Target, a NUDIX hydrolase from Deinococcus: MKPMRNIVLGIVEHHGKILVYQSTSPDTGVSFCRPLGGGIEHGEYADQALKREFLEELGTEIEVLENLGVIEEVFLWNGELAHQVFFLYRIRLLDPQFYSDNHFPVLDDSITALWKPLKDFHRGERLVPTGLLERISACGEAEPVLSPDQS

Starting design, a 94-residue minibinder: SNVKRNLRIGLMIVARSQKKLREAKRNGASEEELRELEEKVEIASAEYEKIGKKLEKAKTEKEKEAIIDEMMEFFSENHPEEFARIYAYIMGLQ

Computed backbone of the complex, before any changes:
């Protein structure tokens, strides 16, 4: 039986975009995006693990801005049941280099990080874990700008 | 500058040497393997701390560059595999 996993994610927002990687479920074929982060090690608090993960994979320090709480998910991955608890933090990256390009590699993985417009997720693209978009947008969502489809 | 970029390489070497030790512990590595990895962590951490202290005292960019060159030479010799991967990664971000 696979143990539950405690995972921390860092939500980095910049100019209406968030930093994510894109993947595809092997069980459903559905594409999704997820913020960067990783597993919490025994004896670490979630924010310590987040600082460590960004240092290990991007080589940047971070500033924790806000605790966005916890989301629990149960899902299939490669035909096996996965049970994950996601600790969520709004953060900023202290190395400005990562804000310059729309995408960049992550060390040791074939993952490409990319800056994805939040509007894409409001329009139906998948952001995981489920419920994350609402946590990002609670109380702080800007008023809708009238679209120039009045063009 | 190259100083900030190369200092990041050193910081990542320390962080990833610590990661290797954690993974080895989790995977049940022998006490001898763990001792070797612990030594690598200690050596990397001590070098990075030494470099940081030298940089605090440096007065010119030329002095800072020389200190960073010392660090880069140290890690290229003492952590060659990690240095090569991280160097390639950081340079590829450019």
């Amino acid at each position: 039986m696979k143990p539950m996993r405690n995972i921390v994610l860092g939500i980095v927002e910049h100019h209406g975009k968030i930093l994510v990687y894109q993947s595809t479920s092997p069980d459903t074929g559905v594409s999704f995006c997820r913020p960067l982060g990783g597993g919490i090690e025994h004896g670490e608090y979630a924010d310590q693990a987040l600082k460590r993960e960004f240092l290990e994979e991007l080589g940047t320090e971070i500033e924790v801005l806000e605790n966005l709480g916890v989301i629990e998910e149960v899902f299939l991955w490669n035909g096996e049941l996965a049970h994950q608890v996601f600790f969520l933090y709004r953060i900023r990256l202290l190395d400005p280099q990562f804000y310059s390009d729309n995408h960049f590699p992550v060390l040791d993985d074939s993952i490409t990080a990319l800056w994805k417009p939040l509007k894409d997720f409001h329009r139906g693209e998948r952001l995981v874990p489920t419920g994350l978009l609402e946590r990002i947008s609670a109380c702080g969502e800007a008023e809708p700008v009238l679209s120039p489809d009045q063009s | 500058s190259n100083v900030k970029r190369n200092l990041r390489i050193g910081l990542m070497i320390v962080a990833r040497s610590q990661k290797k030790l954690r993974e080895a512990k989790r995977n049940g590595a022998s006490e001898e393997e763990l001792r070797e990895l612990e030594e690598k962590v200690e050596i990397a951490s001590a070098e990075y701390e030494k470099i940081g202290k030298k940089l605090e005292k440096a007065k010119t960019e030329k002095e800072k560059e020389a200190i960073i060159d010392e660090m880069m030479e140290f890690f290229s010799e003492n952590h060659p595999e990690e240095f090569a991967r991280i160097y390639a990664y950081i340079m590829g971000l450019q």

The site combines the target's acidic E41, E56 and E57 with a nonpolar surface formed by L55, L58, F98, P105, V106 and L107. The binder meets it mainly through helices 1 and 4. All structures here are computed rather than measured, as is every judgment of how binding changes. Each variant is compared with the reference, the best design so far, and substitutions always name binder residues.

In helix 1, R16 hydrogen-bonds to the backbone of target E56 and forms salt bridges with target E57 and D108, while K19 also pairs with E57. What is the expected outcome of R16K/K19E? Binding is likely much impaired relative to the reference. K16 keeps both salt bridges but loses the backbone bond, and E19 puts a negative charge beside target E56 and E57. Repulsion and the missing bond may both contribute.

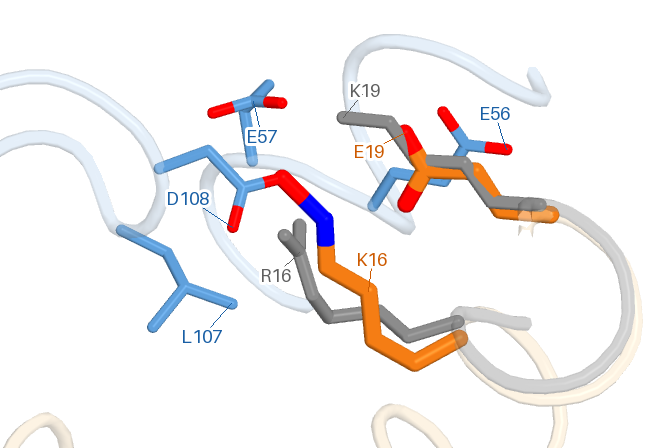
R16K/K19E near target E56, E57, L107 and D108, with old side chains gray, new ones orange and target residues blue. Each close-up shows one of several predicted models, with close polar atoms joined by dashes; only those that persist from model to model count as bonds in the text.

On the same helix, L11 rests against target L55 and R26 pairs with target E41. How does L11F/R26Q rate as a modification? Harmful, the prediction says. F11 still meets target L55, but neutral Q26 only grazes E41, and binder R85 loses its salt bridge to target D108. Reduced charge pairing is a plausible cause, although the bulkier ring cannot be ruled out.

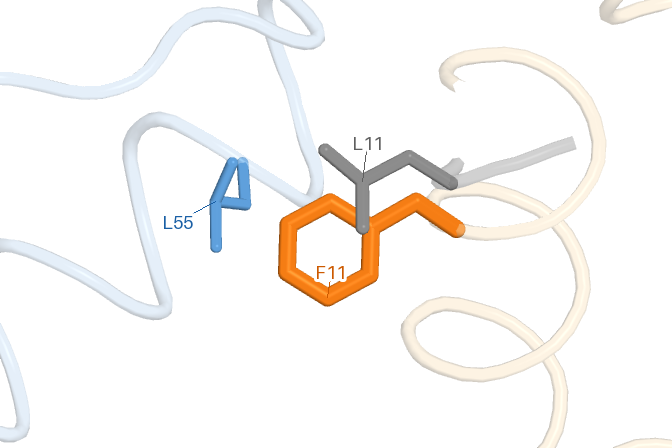
L11F beside target L55.

Binder M12 lies against target L58 and G59, while binder R22 pairs with target E56 close to the target's like-charged R52. Does M12Y/R22H give tighter, looser or the same binding? About the same, as modelled. Y12 reaches target F98 and L107 and hydrogen-bonds to the P105 backbone, and H22 bonds to target E41. The binder shifts, however, giving up contacts with target L55, G59 and D95, so gains and losses may cancel. Neither substitution is kept.

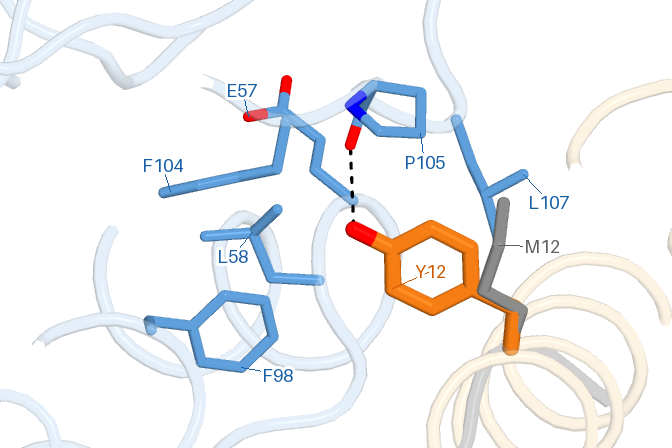
M12Y among target L58, F98, P105 and L107, with the old binder laid onto the new pose.

M12L/R22P/R26L replaces the helix 1 methionine that touches target L58 and the arginines that pair with target E56 and E41. Is binding tightened or loosened? Greatly loosened, by the look of the prediction. The binder cannot be placed reliably, so its new contacts are unknown. Proline tends to disrupt a helix, and neither it nor leucine can form a salt bridge, which may explain the loss.

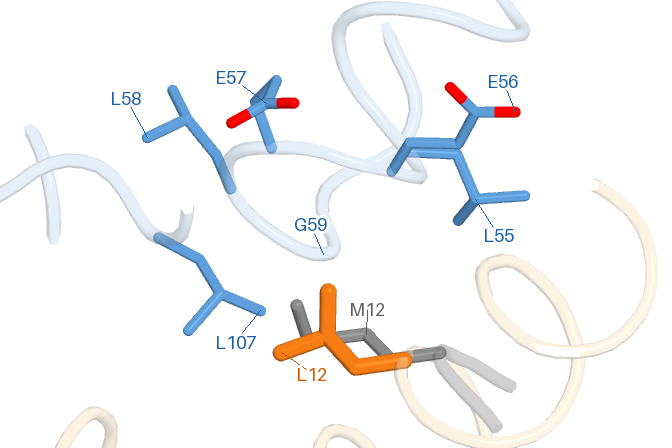
M12L with target L55, L58, G59 and L107.

Consider K19R/Q94N, where K19 pairs with target E57 and the binder's terminal Q94 just brushes target Q97. Does it raise, lower or preserve binding? It is predicted to preserve it. R19 pairs with both target E56 and E57, but the extra salt bridge brings no evident benefit. Both substitutions conserve the side chain's character, which probably explains the tolerance. The starting design remains the reference.

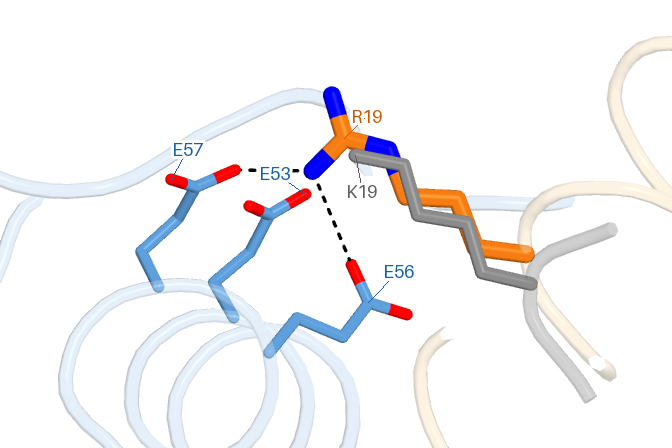
K19R beside target E53, E56 and E57.

In helix 4, Y89 nestles among target L58, P105, V106 and L107 and hydrogen-bonds to the backbone at E57 and P105. In helix 1, R8 engages target D95 and Q97, and M12 touches target L58. Is it true that R8H/M12S/Y89I would leave binding unaffected? No, computed binding drops sharply. No dependable arrangement of the complex emerges. Shrinking all three side chains may leave too little to cover the site.

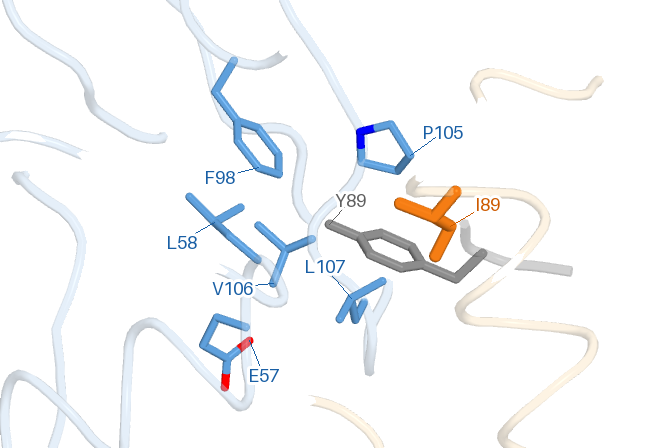
Y89I with target E57, L58, P105, V106 and L107.

M12R/L55I/Y89F changes the same methionine and tyrosine, both touching target L58, plus the binder's own L55 in helix 2, which has no lasting target contact. What outcome is expected? Binding is likely to be severely impaired. The modelled placement is too uncertain to read contacts from. Arginine brings charge toward a nonpolar patch and phenylalanine lacks tyrosine's hydrogen-bonding hydroxyl, so either could be at fault, as could a change within the fold.

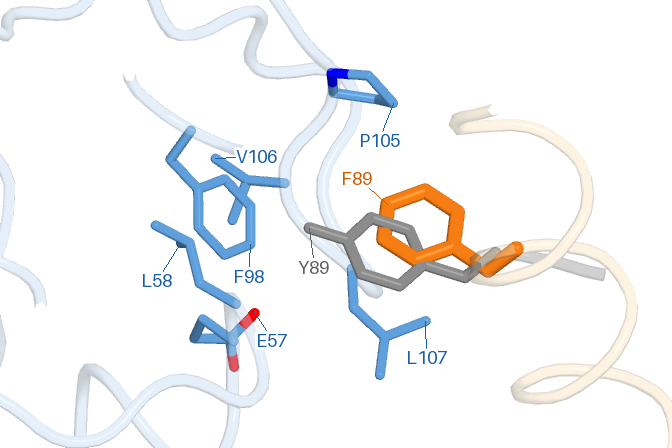
Y89F near target E57, L58, P105 and L107, with the variant laid onto the earlier design's pose.

How does M12R/R26K/Y89I rate, given that M12 and Y89 share target L58 and R26 pairs with target E41? Very harmful to predicted binding. Again the binder's position is unresolved. Lysine conserves the charge at 26, so suspicion falls more on a charged residue at 12 and a short, branched one at 89, though neither is tested alone.

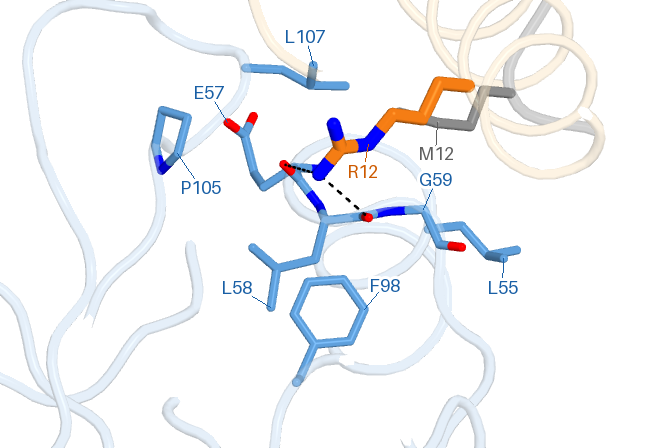
M12R with target L55, L58, G59, F98 and L107.

R8L/Y89W/L93E replaces the arginine paired with target D95, the tyrosine bonded to the target backbone, and a loop leucine lying on target F98 and P105. Is the verdict tighter, looser or the same? Looser, as computed. L8 keeps only target G59, W89 makes nonpolar contacts without the backbone bonds, and E93 leaves F98 and P105. Losing polar links while charging a nonpolar contact probably outweighs anything the larger ring offers.

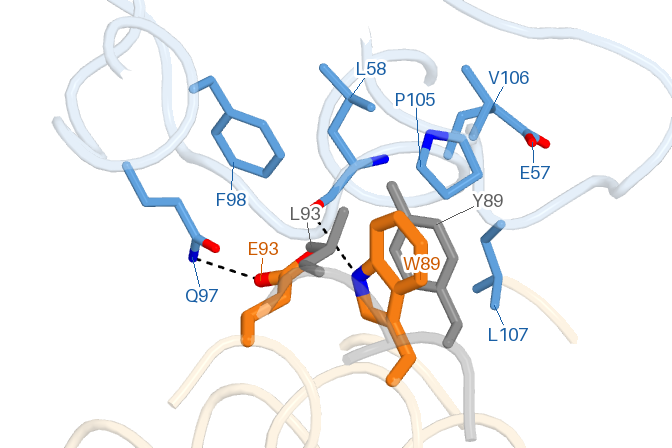
Y89W/L93E near target L58, Q97, F98, P105 and L107.

K4A/R16H/Y89M alters K4, a helix 1 residue with no regular target partner, along with R16 and Y89, which both hydrogen-bond to the target backbone and touch its L107. Is binding tightened or loosened? Tightened, by the look of the model, and this variant becomes the reference. H16 gives up the salt bridges but keeps the bond to the target E56 backbone, and M89 lies along target P105, V106 and L107 without hydrogen bonds.

Elsewhere, binder M12 gains target L107 and binder R22 pairs with target E41, while binder R8 and K19 lose their salt bridges. A better fit may matter more here than charge pairing, but no single substitution can take the credit.

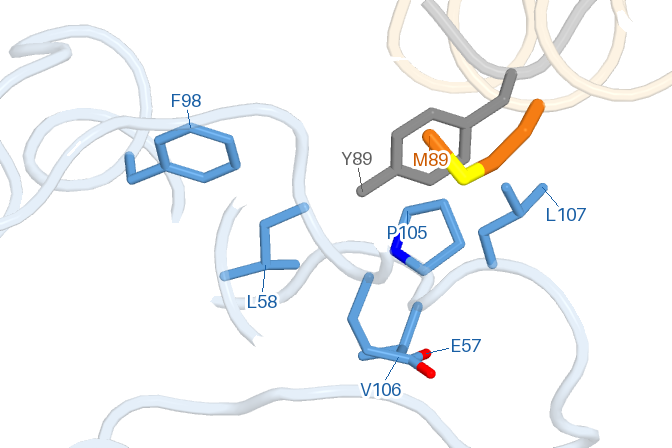
Y89M with target L58, P105, V106 and L107.

Consider E56D/M91N, which changes the binder's own E56 in helix 2 and M91 in helix 4, neither in sustained contact with the target. Does it raise, lower or preserve binding? It raises predicted binding, and both substitutions join the reference. Neither new residue engages the target, and binder R8 loses a hydrogen bond to target Q97, so the contacts do not explain the gain.

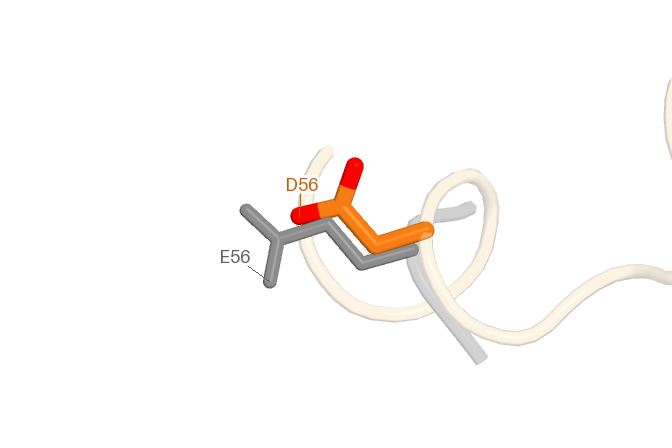
Binder substitution E56D, with no target residue close enough to be drawn.

Binder E77 in helix 3 and I90 in helix 4 also lack a stable partner on the target. Is it true that E77K/I90V would leave binding unaffected? No, binding is expected to drop. The interface contacts are unchanged and offer no reason. An effect on the binder's charge distribution or internal packing is possible.

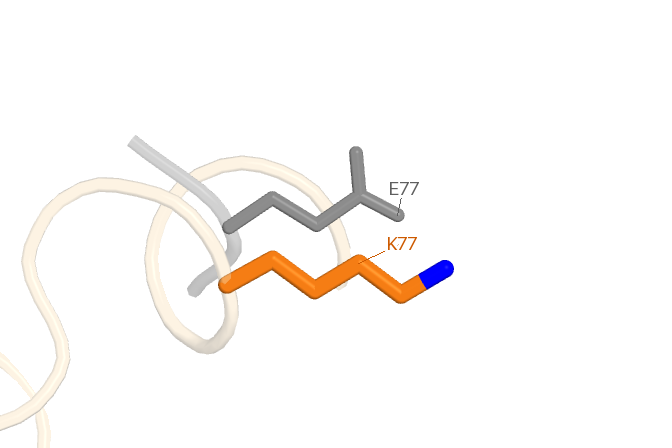
E77K, with no target residue near enough to show.

E33K/M72F changes positions in helices 2 and 3 that make no consistent target contact. What is the expected outcome? Binding is likely comparable to the reference, which stays as it is. K33 and F72 remain off the interface, and a new contact between binder M12 and target E57 makes no apparent difference.

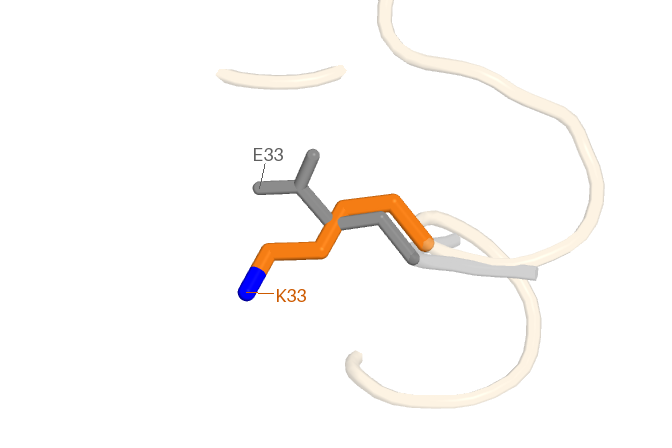
E33K, with no target residue within drawing range.

In the reference, R8 bonds to the backbone of target L58 and leans on F98, R22 pairs with target E41 and E56, and R85 in helix 4 touches target L107. How does R8G/R22F/R85K rate? Most likely very harmful, according to the prediction, which yields no trustworthy binding geometry. Glycine removes a side chain and can destabilize a helix, while phenylalanine cannot pair with acids, so helix 1 may lose its hold at two points.

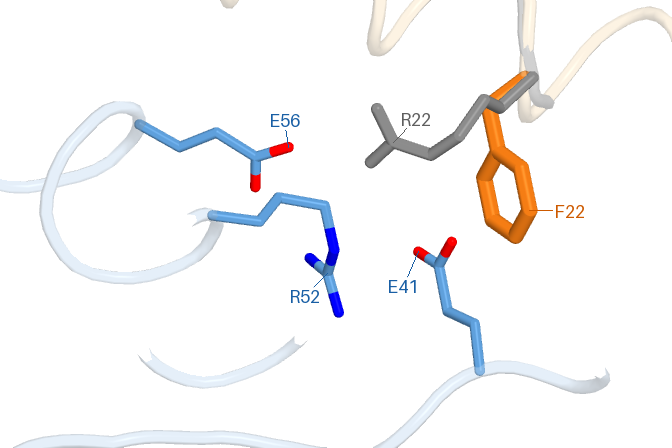
R22F near target E41, R52 and E56, with the variant laid onto the earlier design's pose.

Binder S1 skims target Q97, A15 in helix 1 sits against target L55 and E56, and M89 covers target P105, V106 and L107. Is binding with S1Q/A15T/M89L tighter, looser or the same? Much looser, as modelled. Q1 has no firm contact and L89 keeps methionine's partners. T15 adds a hydrogen bond to the target L55 backbone, but binder L11 loses that residue and binder H16 loses its hold on target E56. The larger side chain at 15 may pry its neighbors away, though its effect is not isolated.

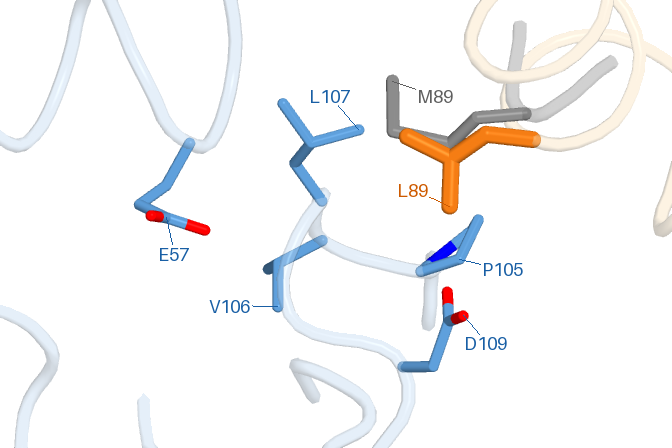
M89L beside target P105, V106 and L107.

The best design overall carries K4A/R16H/E56D/Y89M/M91N and is predicted to bind better than the start, with a confidently modelled interface: SNVARNLRIGLMIVAHSQKKLREAKRNGASEEELRELEEKVEIASAEYEKIGKKLDKAKTEKEKEAIIDEMMEFFSENHPEEFARIYAMINGLQ

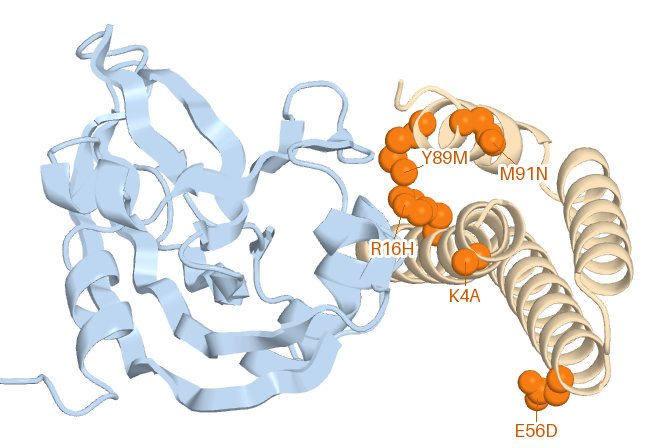
The final complex, with the target pale blue, the binder pale orange and side chains that differ from the start as orange spheres.

Against this target, the predictions favor a nonpolar center: binder L11 and a small A15 on target L55, M12 on target L58 and L107, and M89 along target P105 to L107, supported by binder R85 and I86. Around it they favor a hydrogen-bond donor at 16 that reaches the target E56 backbone, for which histidine suffices, an arginine at 8, and positive or hydrogen-bonding side chains at 19 and 22 facing the target's acids. Added salt bridges need not help, and positions off the interface can matter in either direction.

Because the substitutions come in groups, what to avoid is an inference. The predictions disfavor variants with an acid at binder position 19 or 93, arginine or serine at 12, a larger residue at 15, or proline or glycine within helix 1.